User: The target is the DUF448 domain-containing protein from Bacillota.

Target sequence: MKKRKTPMRMCIACHEMKAKKELIRVVKSPEGEINIDLKGKVPGRGAYLCKNQICMDMAAKRRQLEKAFSIKIEQEVYEKLKAQLNEGEVD

Starting binder: PYLEQVRDELERDDYYLLKDYEQALQQQNEQQAAVIRNEFLDVIKNMDEETREKYIKVFLEIRRQFIQ

This is the structural model for those sequences.
């Protein structure tokens, strides 16, 4: 087996490295639009959060997406992330 | 710009991270540049040595172009 590691990213809330499939990706497009990227194919800068309510609540409370992207993030983005957590198990 | 010359050597997420770094330097946004640098350092921890060295060289060259 090669020493190559599985692609991993850090959750911006808890700072733990997780496989990408364990994380929800939030993307800032090149035009500055913020989208939740459910399939990991949206072009733009990604920030990652664990798929659990603790990390979602922490990111919202500490406004961690604003720190990562250096733009204003409406509360609706954080609420949409929490809603996706409840629906993200479709399949 | 140097970053565009090496774009095809980078994963898409990593290219956009470094693009934001370049823009933060251009805007003299030292706080955002530090945030992006720390994120970059975390991203490269999971890379093999060869890839990590390549990414570090790209990062340092971007910074050099704005420190002159």
């Amino acid at each position: 087996m090669k020493k190559r590691k599985t692609p991993m990213r850090m959750c911006i809330a808890c700072h733990e490295m997780k496989a990408k499939k364990e994380l929800i990706r939030v993307v800032k497009s090149p035009e500055g639009e913020i989208n939740i990227d459910l399939k990991g194919k949206v072009p733009g800068r990604g920030a990652y959060l664990c798929k659990n309510q603790i990390c979602m609540d922490m990111a919202a409370k500490r406004r961690q997406l604003e720190k990562a992207f250096s733009i204003k993030i409406e509360q609706e983005v954080y609420e949409k992330l929490k809603a996706q957590l409840n629906e993200g198990e479709v399949d | 710009p140097y970053l565009e010359q090496v774009r095809d050597e980078l994963e898409r997420d990593d290219y956009y991270l470094l693009k934001d770094y370049e823009q933060a330097l251009q805007q003299q946004n030292e706080q955002q540049a530090a945030v992006i640098r720390n994120e970059f350092l975390d991203v490269i921890k999971n890379m093999d040595e060869e890839t990590r060295e390549k990414y570090i060289k790209v990062f340092l060259e971007i910074r050099r172009q704005f420190i002159q």

All structures and binding outcomes here are computational estimates, and none has been measured.

Round one is p.Asp42Asn in the binder's third helix, where the aspartate rests against the target's Met10. Does it make the binder stickier?

Model: Yes, it is predicted to be stickier, and it becomes the incumbent. Asn42 still touches Met10, while binder Glu11 loses its salt bridge to target Arg9. A neutral amide may sit more comfortably than a charge beside a greasy methionine.

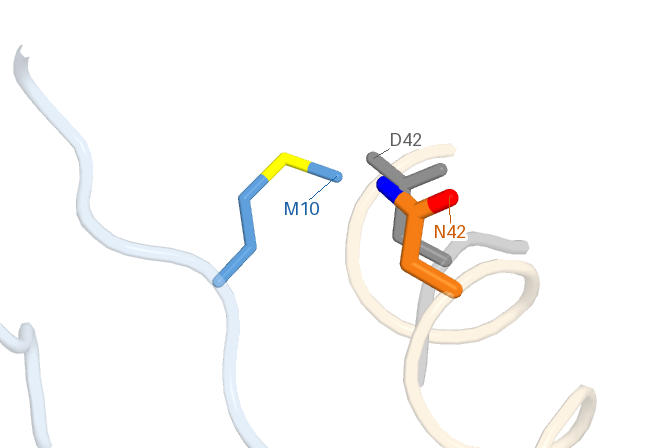
Binder mutation p.Asp42Asn beside Met10, with the old side chain gray, the new one orange and target residues blue. These views use one predicted model apiece and draw its polar contacts as dashes; the discussion ignores those that don't recur across predictions.

User: In the same helix, Gln32 hydrogen-bonds to the backbone of target Ala68. Does p.Gln32Phe compromise binding relative to the incumbent?

Model: No, predicted binding matches it, so Gln32 stays. The ring lies against the target's Phe69 and Ser70, perhaps just repaying the lost hydrogen bond.

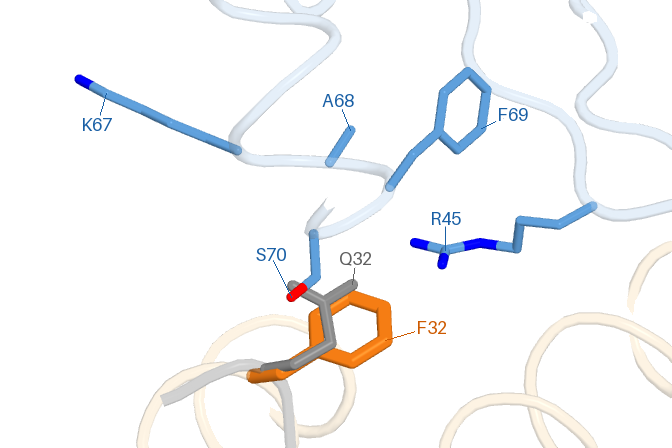
Binder p.Gln32Phe with target Ala68, Phe69 and Ser70.

User: Now p.Asp14Trp, p.Gln32Ile and p.Asn46Met. Asp14, in helix two, pairs with target Arg9; Gln32 bonds to target Ala68; Asn46, in helix three, touches target Met8. Claim: this variant beats the incumbent. Agree or disagree?

Model: Disagree; it is predicted to bind worse. No reliable pose emerges. Tryptophan cannot keep the salt bridge, a plausible cost, though any of the mutations could be responsible.

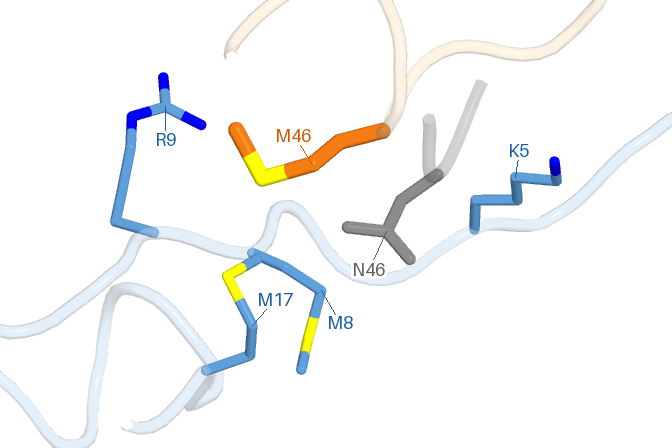
Binder p.Asn46Met near target Met8 and Met17.

User: Next, p.Asp14Glu and p.Tyr16Phe alter the Arg9 partner and a helix-two tyrosine lying on the target's Pro43 and Gly44. Would dropping this pair mean missing a better binder?

Model: No, drop it; predicted binding declines sharply, and the binder's placement is uncertain. Both changes are conservative, so aspartate's shorter reach, tyrosine's hydroxyl or both may matter.

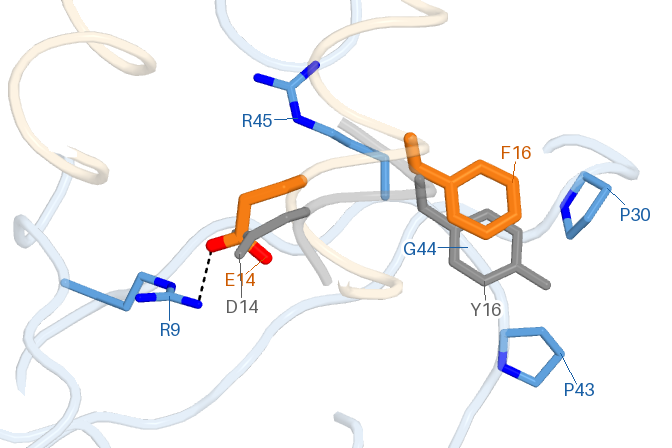
Binder p.Tyr16Phe and p.Asp14Glu with target Arg9, Pro43 and Gly44.

User: Take p.Glu11Gln, p.Asp14Asn and p.Asn46Asp. Glu11, in a loop, now has no lasting partner, while Asp14 meets target Arg9 and Asn46 meets target Met8. Is this a poorer binder than the incumbent?

Model: Yes, poorer in the prediction, with no trustworthy pose. Neutralizing Asp14 or putting a charge beside methionine could each hurt.

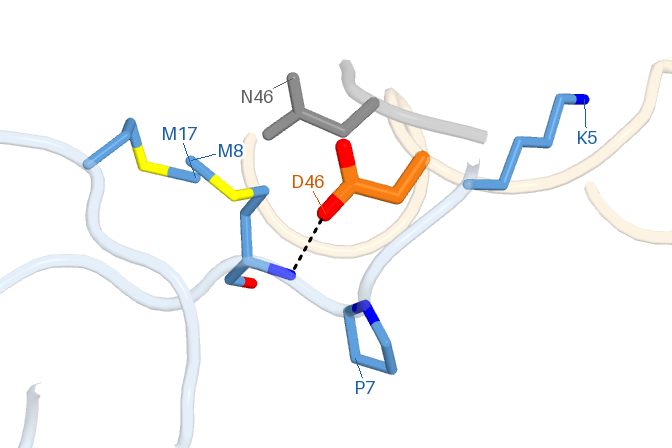
Binder p.Asn46Asp near target Met8 and Met17.

User: Asp20, in helix two, forms salt bridges with the target's Lys28 and Arg45. In helix three, Glu30 has no regular partner and Asn42 touches target Met10. Following p.Asp20Glu, p.Glu30Gln and p.Asn42Asp, how does the binder compare?

Model: It is expected to bind worse than the incumbent, and its pose is unresolved. Undoing round one's gain probably contributes, which leaves the longer acid at 20 hard to judge.

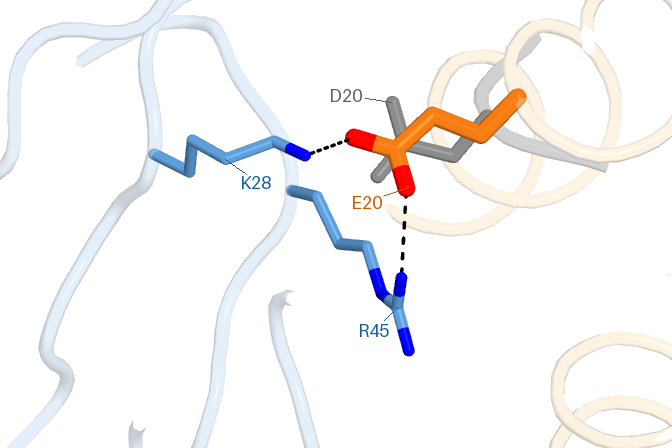
Binder p.Asp20Glu with target Lys28 and Arg45.

User: Asp13, in helix two, forms salt bridges with the target's Lys20 and Arg25 and a hydrogen bond with its Tyr48. Does p.Asp13Ile make the binder stickier?

Model: No, it is predicted to be far less sticky, with no dependable pose. Isoleucine can supply neither charge pairing nor a side-chain hydrogen bond, and this basic, polar site likely needs them.

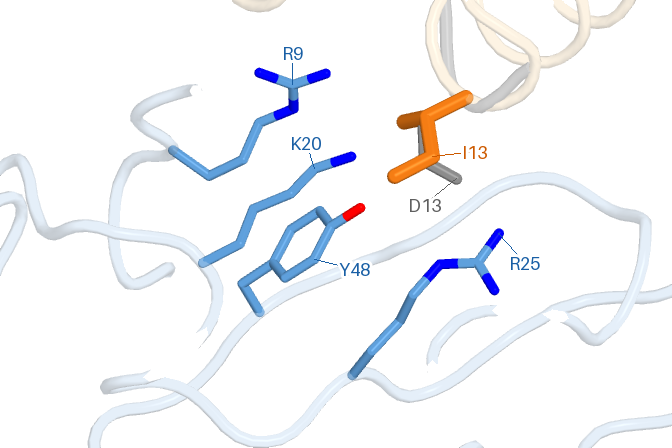
Binder p.Asp13Ile, laid onto the earlier design's pose, with target Arg9, Lys20, Arg25 and Tyr48.

User: Lys54, in helix four, has no persistent contact with the target. Does p.Lys54Arg compromise binding?

Model: No, the prediction matches the incumbent, which stays. Arginine finds no partner either. Binder Glu11 regains its bridge to target Arg9 without evident benefit, suggesting that pairing matters little.

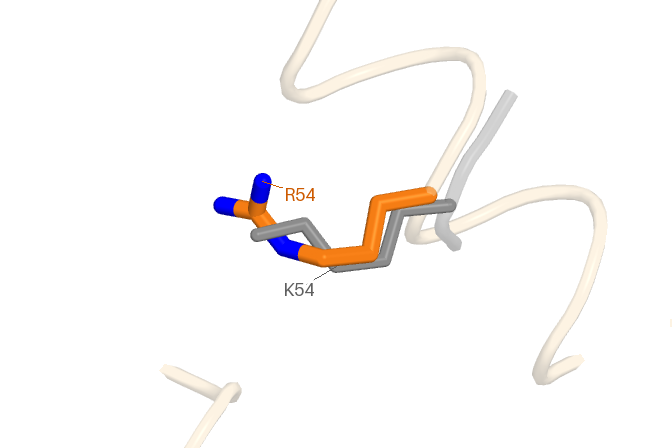
Binder p.Lys54Arg, with no target residue close enough to draw.

User: Back to Asp13, partner of the target's Lys20, Arg25 and Tyr48. Claim: p.Asp13Trp gives a better binder than the incumbent. Agree or disagree?

Model: Disagree; predicted binding is worse, and no convincing complex forms. Neither a branched side chain nor a large ring seems able to stand in for the carboxylate.

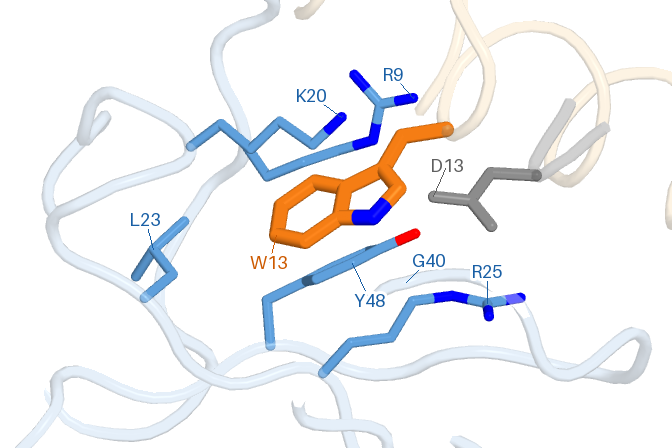
Binder p.Asp13Trp among target Arg9, Lys20, Arg25 and Tyr48.

User: Now p.Gln32His and p.Asn46Tyr, replacing the residues that meet the target's Ala68 backbone and Met8. Would dropping this pair mean missing a better binder?

Model: Yes, keep it; it is predicted to bind better and becomes the incumbent. His32 leans on the target's Phe69 and Ser70, and Tyr46 spans its Met8 and Met17. Binder Asn29 gains a hydrogen bond to Ser70, while Asp20 loses target Lys28. Aromatic rings pair well with methionines, so Tyr46 may help, but neither mutation is tested alone.

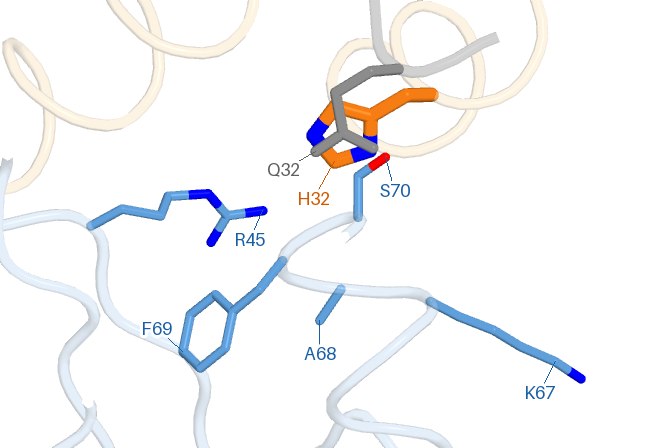
Binder p.Gln32His with target Ala68, Phe69 and Ser70.

User: Consider p.His32Phe, p.Val43Arg and p.Ile44Val, all in helix three. His32 touches the target's Phe69 and Ser70, Val43 touches its Arg9, and Ile44 has no stable partner. Is this a poorer binder?

Model: No, it is modelled as a better one and takes over as incumbent. Phe32 keeps the same neighbors, and Val44 stays unengaged. Arg43 lies against target Arg9, with its positive charge close to both that residue and target Arg45.

Elsewhere, Asp13 swaps target Lys20 for Arg9, Tyr16 reaches target Arg45, and Asp20 regains target Lys28. Binder Arg12 moves away from target Arg25 and loses a backbone hydrogen bond to target Gly40. This rearrangement may outweigh the repulsion, though no single mutation can take credit.

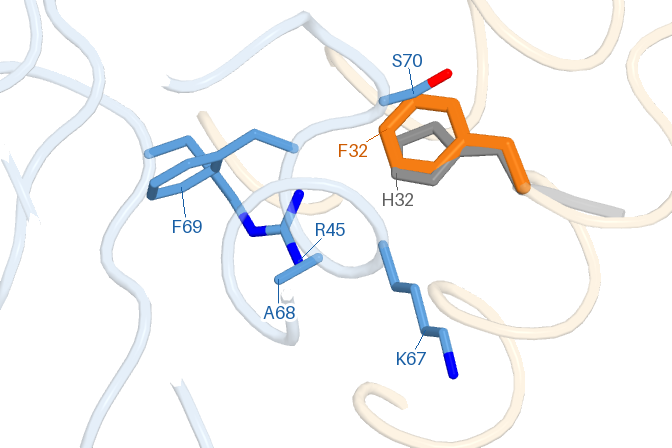
Binder p.His32Phe with target Phe69 and Ser70.

User: Loop residue Glu11 has no consistent partner, Val35 in helix three grazes the target's Lys67 and Ala68, and Tyr46 covers its Met8 and Met17. Following p.Glu11Arg, p.Val35Ser and p.Tyr46Met, how does the binder compare?

Model: It is predicted to bind much worse than the incumbent, without a settled pose. Losing the ring at 46 or adding positive charge near a basic surface are both plausible causes.

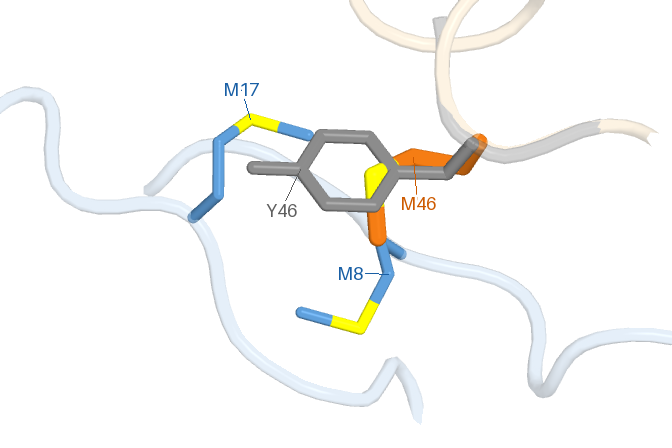
Binder p.Tyr46Met, laid onto the earlier design's pose, with target Met8 and Met17.

User: Val58, in helix four, makes no sustained target contact. Does p.Val58Ile make the binder stickier?

Model: No, about equally sticky by prediction, so the incumbent stands. The extra carbon apparently has nothing on the target to reach.

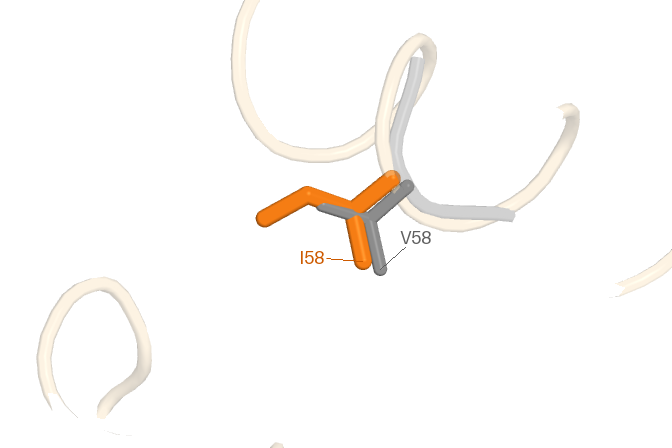
Binder p.Val58Ile, with no target residue close enough to draw.

User: Next come p.Gln31Lys, p.Val35Arg and p.Thr51Gln. Gln31 in helix three and Thr51 in helix four lack regular partners, and Val35 only brushes the target's Lys67 and Ala68. Do these compromise binding?

Model: No, they are a predicted improvement and give a new incumbent. Arg35 lies along target Lys67, Lys31 and Gln51 stay unengaged, and Asp20 loses target Lys28 again. Arginine's long hydrocarbon stem may offer contact that valine cannot, despite the like charges, but its contribution is not isolated.

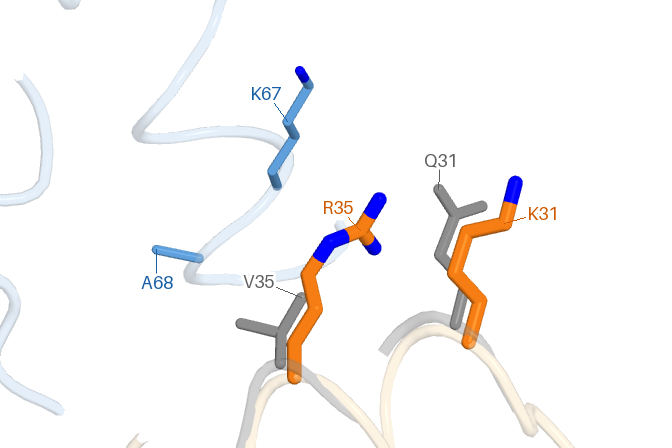
Binder p.Val35Arg and p.Gln31Lys near target Lys67 and Ala68.

User: Now p.Phe32Val, p.Arg35Tyr and p.Arg43Gln. The old residues touch the target's Phe69 and Ser70, its Lys67, and its Arg9, respectively. Claim: this variant beats the incumbent. Agree or disagree?

Model: Disagree; predicted binding is far worse. Val32 keeps only target Ser70, Tyr35 touches Lys67 and Ala68, and Gln43 still meets Arg9, without the repulsion. Binder Asp13 and Glu39 gain salt bridges to target Lys20 and Arg45, and Asn42 shifts from target Met17, its partner in the incumbent, to Met10. Losing Phe69 may contribute, but the contacts do not explain so large a fall.

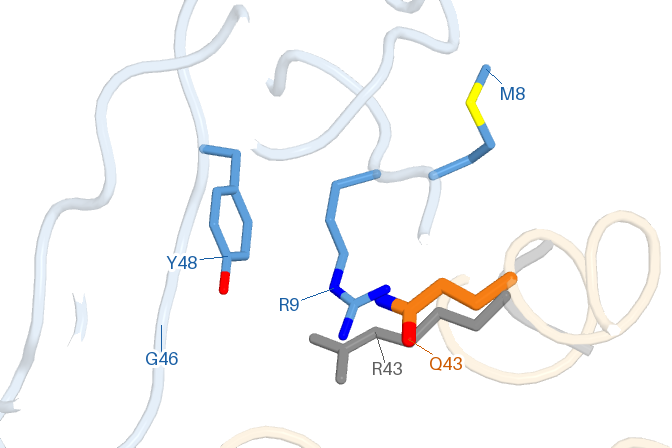
Binder p.Arg43Gln with target Met8, Arg9 and Tyr48.

User: Asp20 pairs with target Arg45, and Phe32 rests on the target's Phe69 and Ser70. Would dropping the combination of p.Asp20Tyr and p.Phe32Tyr mean missing a better binder?

Model: No, drop it; computed binding declines steeply. Tyr20 touches the target's Lys28 and Arg45 but cannot form a salt bridge. Tyr32 keeps its neighbors and adds contact with target Ala68, including a backbone hydrogen bond. Binder Glu39 picks up Arg45 as Tyr16 loses it. The missing acid at 20 is a likely cost, although the new hydroxyl at 32 could also be unwelcome.

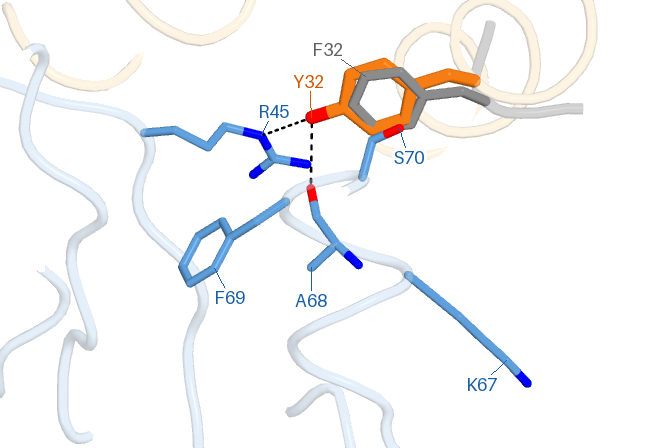
Binder p.Phe32Tyr with target Ala68, Phe69 and Ser70.

User: Leu17, in helix two, lies against target Arg45, and Asn42 against target Met17. Is the variant with p.Leu17Gln and p.Asn42Val a poorer binder?

Model: Yes, much poorer in the prediction. Gln17 still touches Arg45, and Val42 reaches both target Met10 and Met17. Binder Glu11, Asp13 and Arg35 add contacts with target Arg9, Tyr48 and Ala68, respectively, and Arg43 moves away from Arg45. These contacts do not account for the loss. Leucine may cover the arginine's stem better, or valine, a weak helix former, may suit position 42 badly.

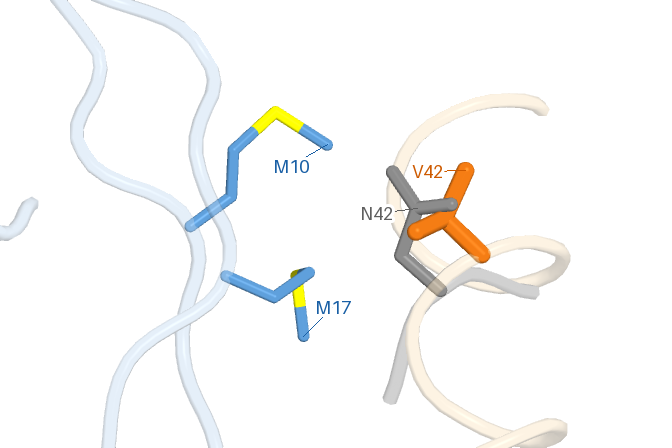
Binder p.Asn42Val with target Met10 and Met17.

User: Ala34 in helix three and Ile67 in helix four have no lasting target partners. Following p.Ala34Gly and p.Ile67Leu, how does the binder compare?

Model: It is predicted to bind comparably, so the incumbent remains. Neither new residue engages the target, which probably explains the tie.

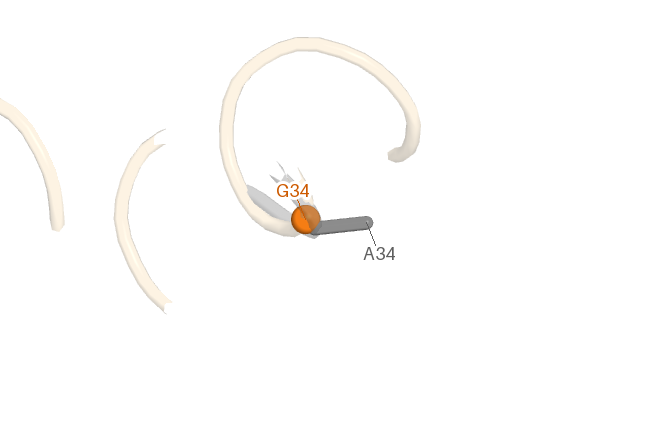
Binder p.Ala34Gly, with no target residue close enough to draw.

User: Which design comes out best, and what does this target want?

Model: The round-fourteen design, which has a confidently modelled interface and is predicted to bind far better than the start. It carries p.Gln31Lys, p.Gln32Phe, p.Val35Arg, p.Asp42Asn, p.Val43Arg, p.Ile44Val, p.Asn46Tyr and p.Thr51Gln.

Final sequence: PYLEQVRDELERDDYYLLKDYEQALQQQNEKFAARIRNEFLNRVKYMDEEQREKYIKVFLEIRRQFIQ

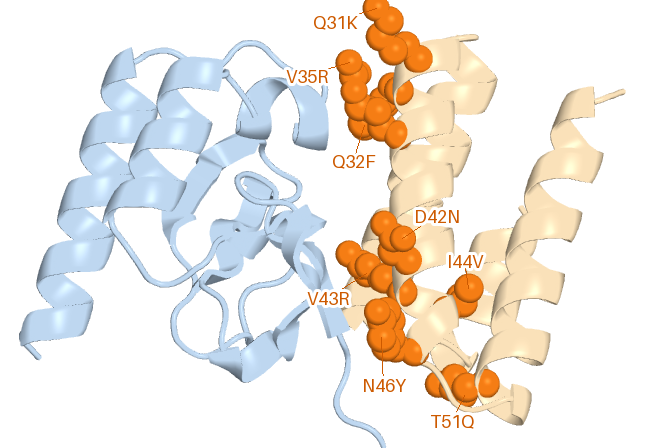
The final complex, with the target pale blue, the binder pale orange and side chains that differ from the start as orange spheres.

The predictions favor short acids on the binder's second helix, facing the target's basic residues. The clearest case is Asp13, which meets Arg9, Arg25 and Tyr48. Asp14 pairs with Arg9 and Asp20 with Arg45, though both are changed only alongside other positions. Around them, binder Arg12 bonds to the target's Lys41 backbone, Tyr16 covers its Pro30 and Pro43 through Arg45, and Leu17 lies on Arg45.

On helix three, the predictions favor neutral Asn42 and aromatic Tyr46 against the target's methionines. The best design also sets Phe32 against target Phe69 and Ser70, though that ring alone brings no predicted gain. Binder Arg35 and Arg43 are tolerated beside target Lys67 and Arg9, despite their charge.

The predictions argue against hydrophobic replacements for Asp13 and a return to aspartate at 42, and, less directly, against altering Asp14, Tyr16, Leu17, Asp20 or Tyr46. Conservative swaps away from the interface make little predicted difference, and added contacts alone are no promise of improvement.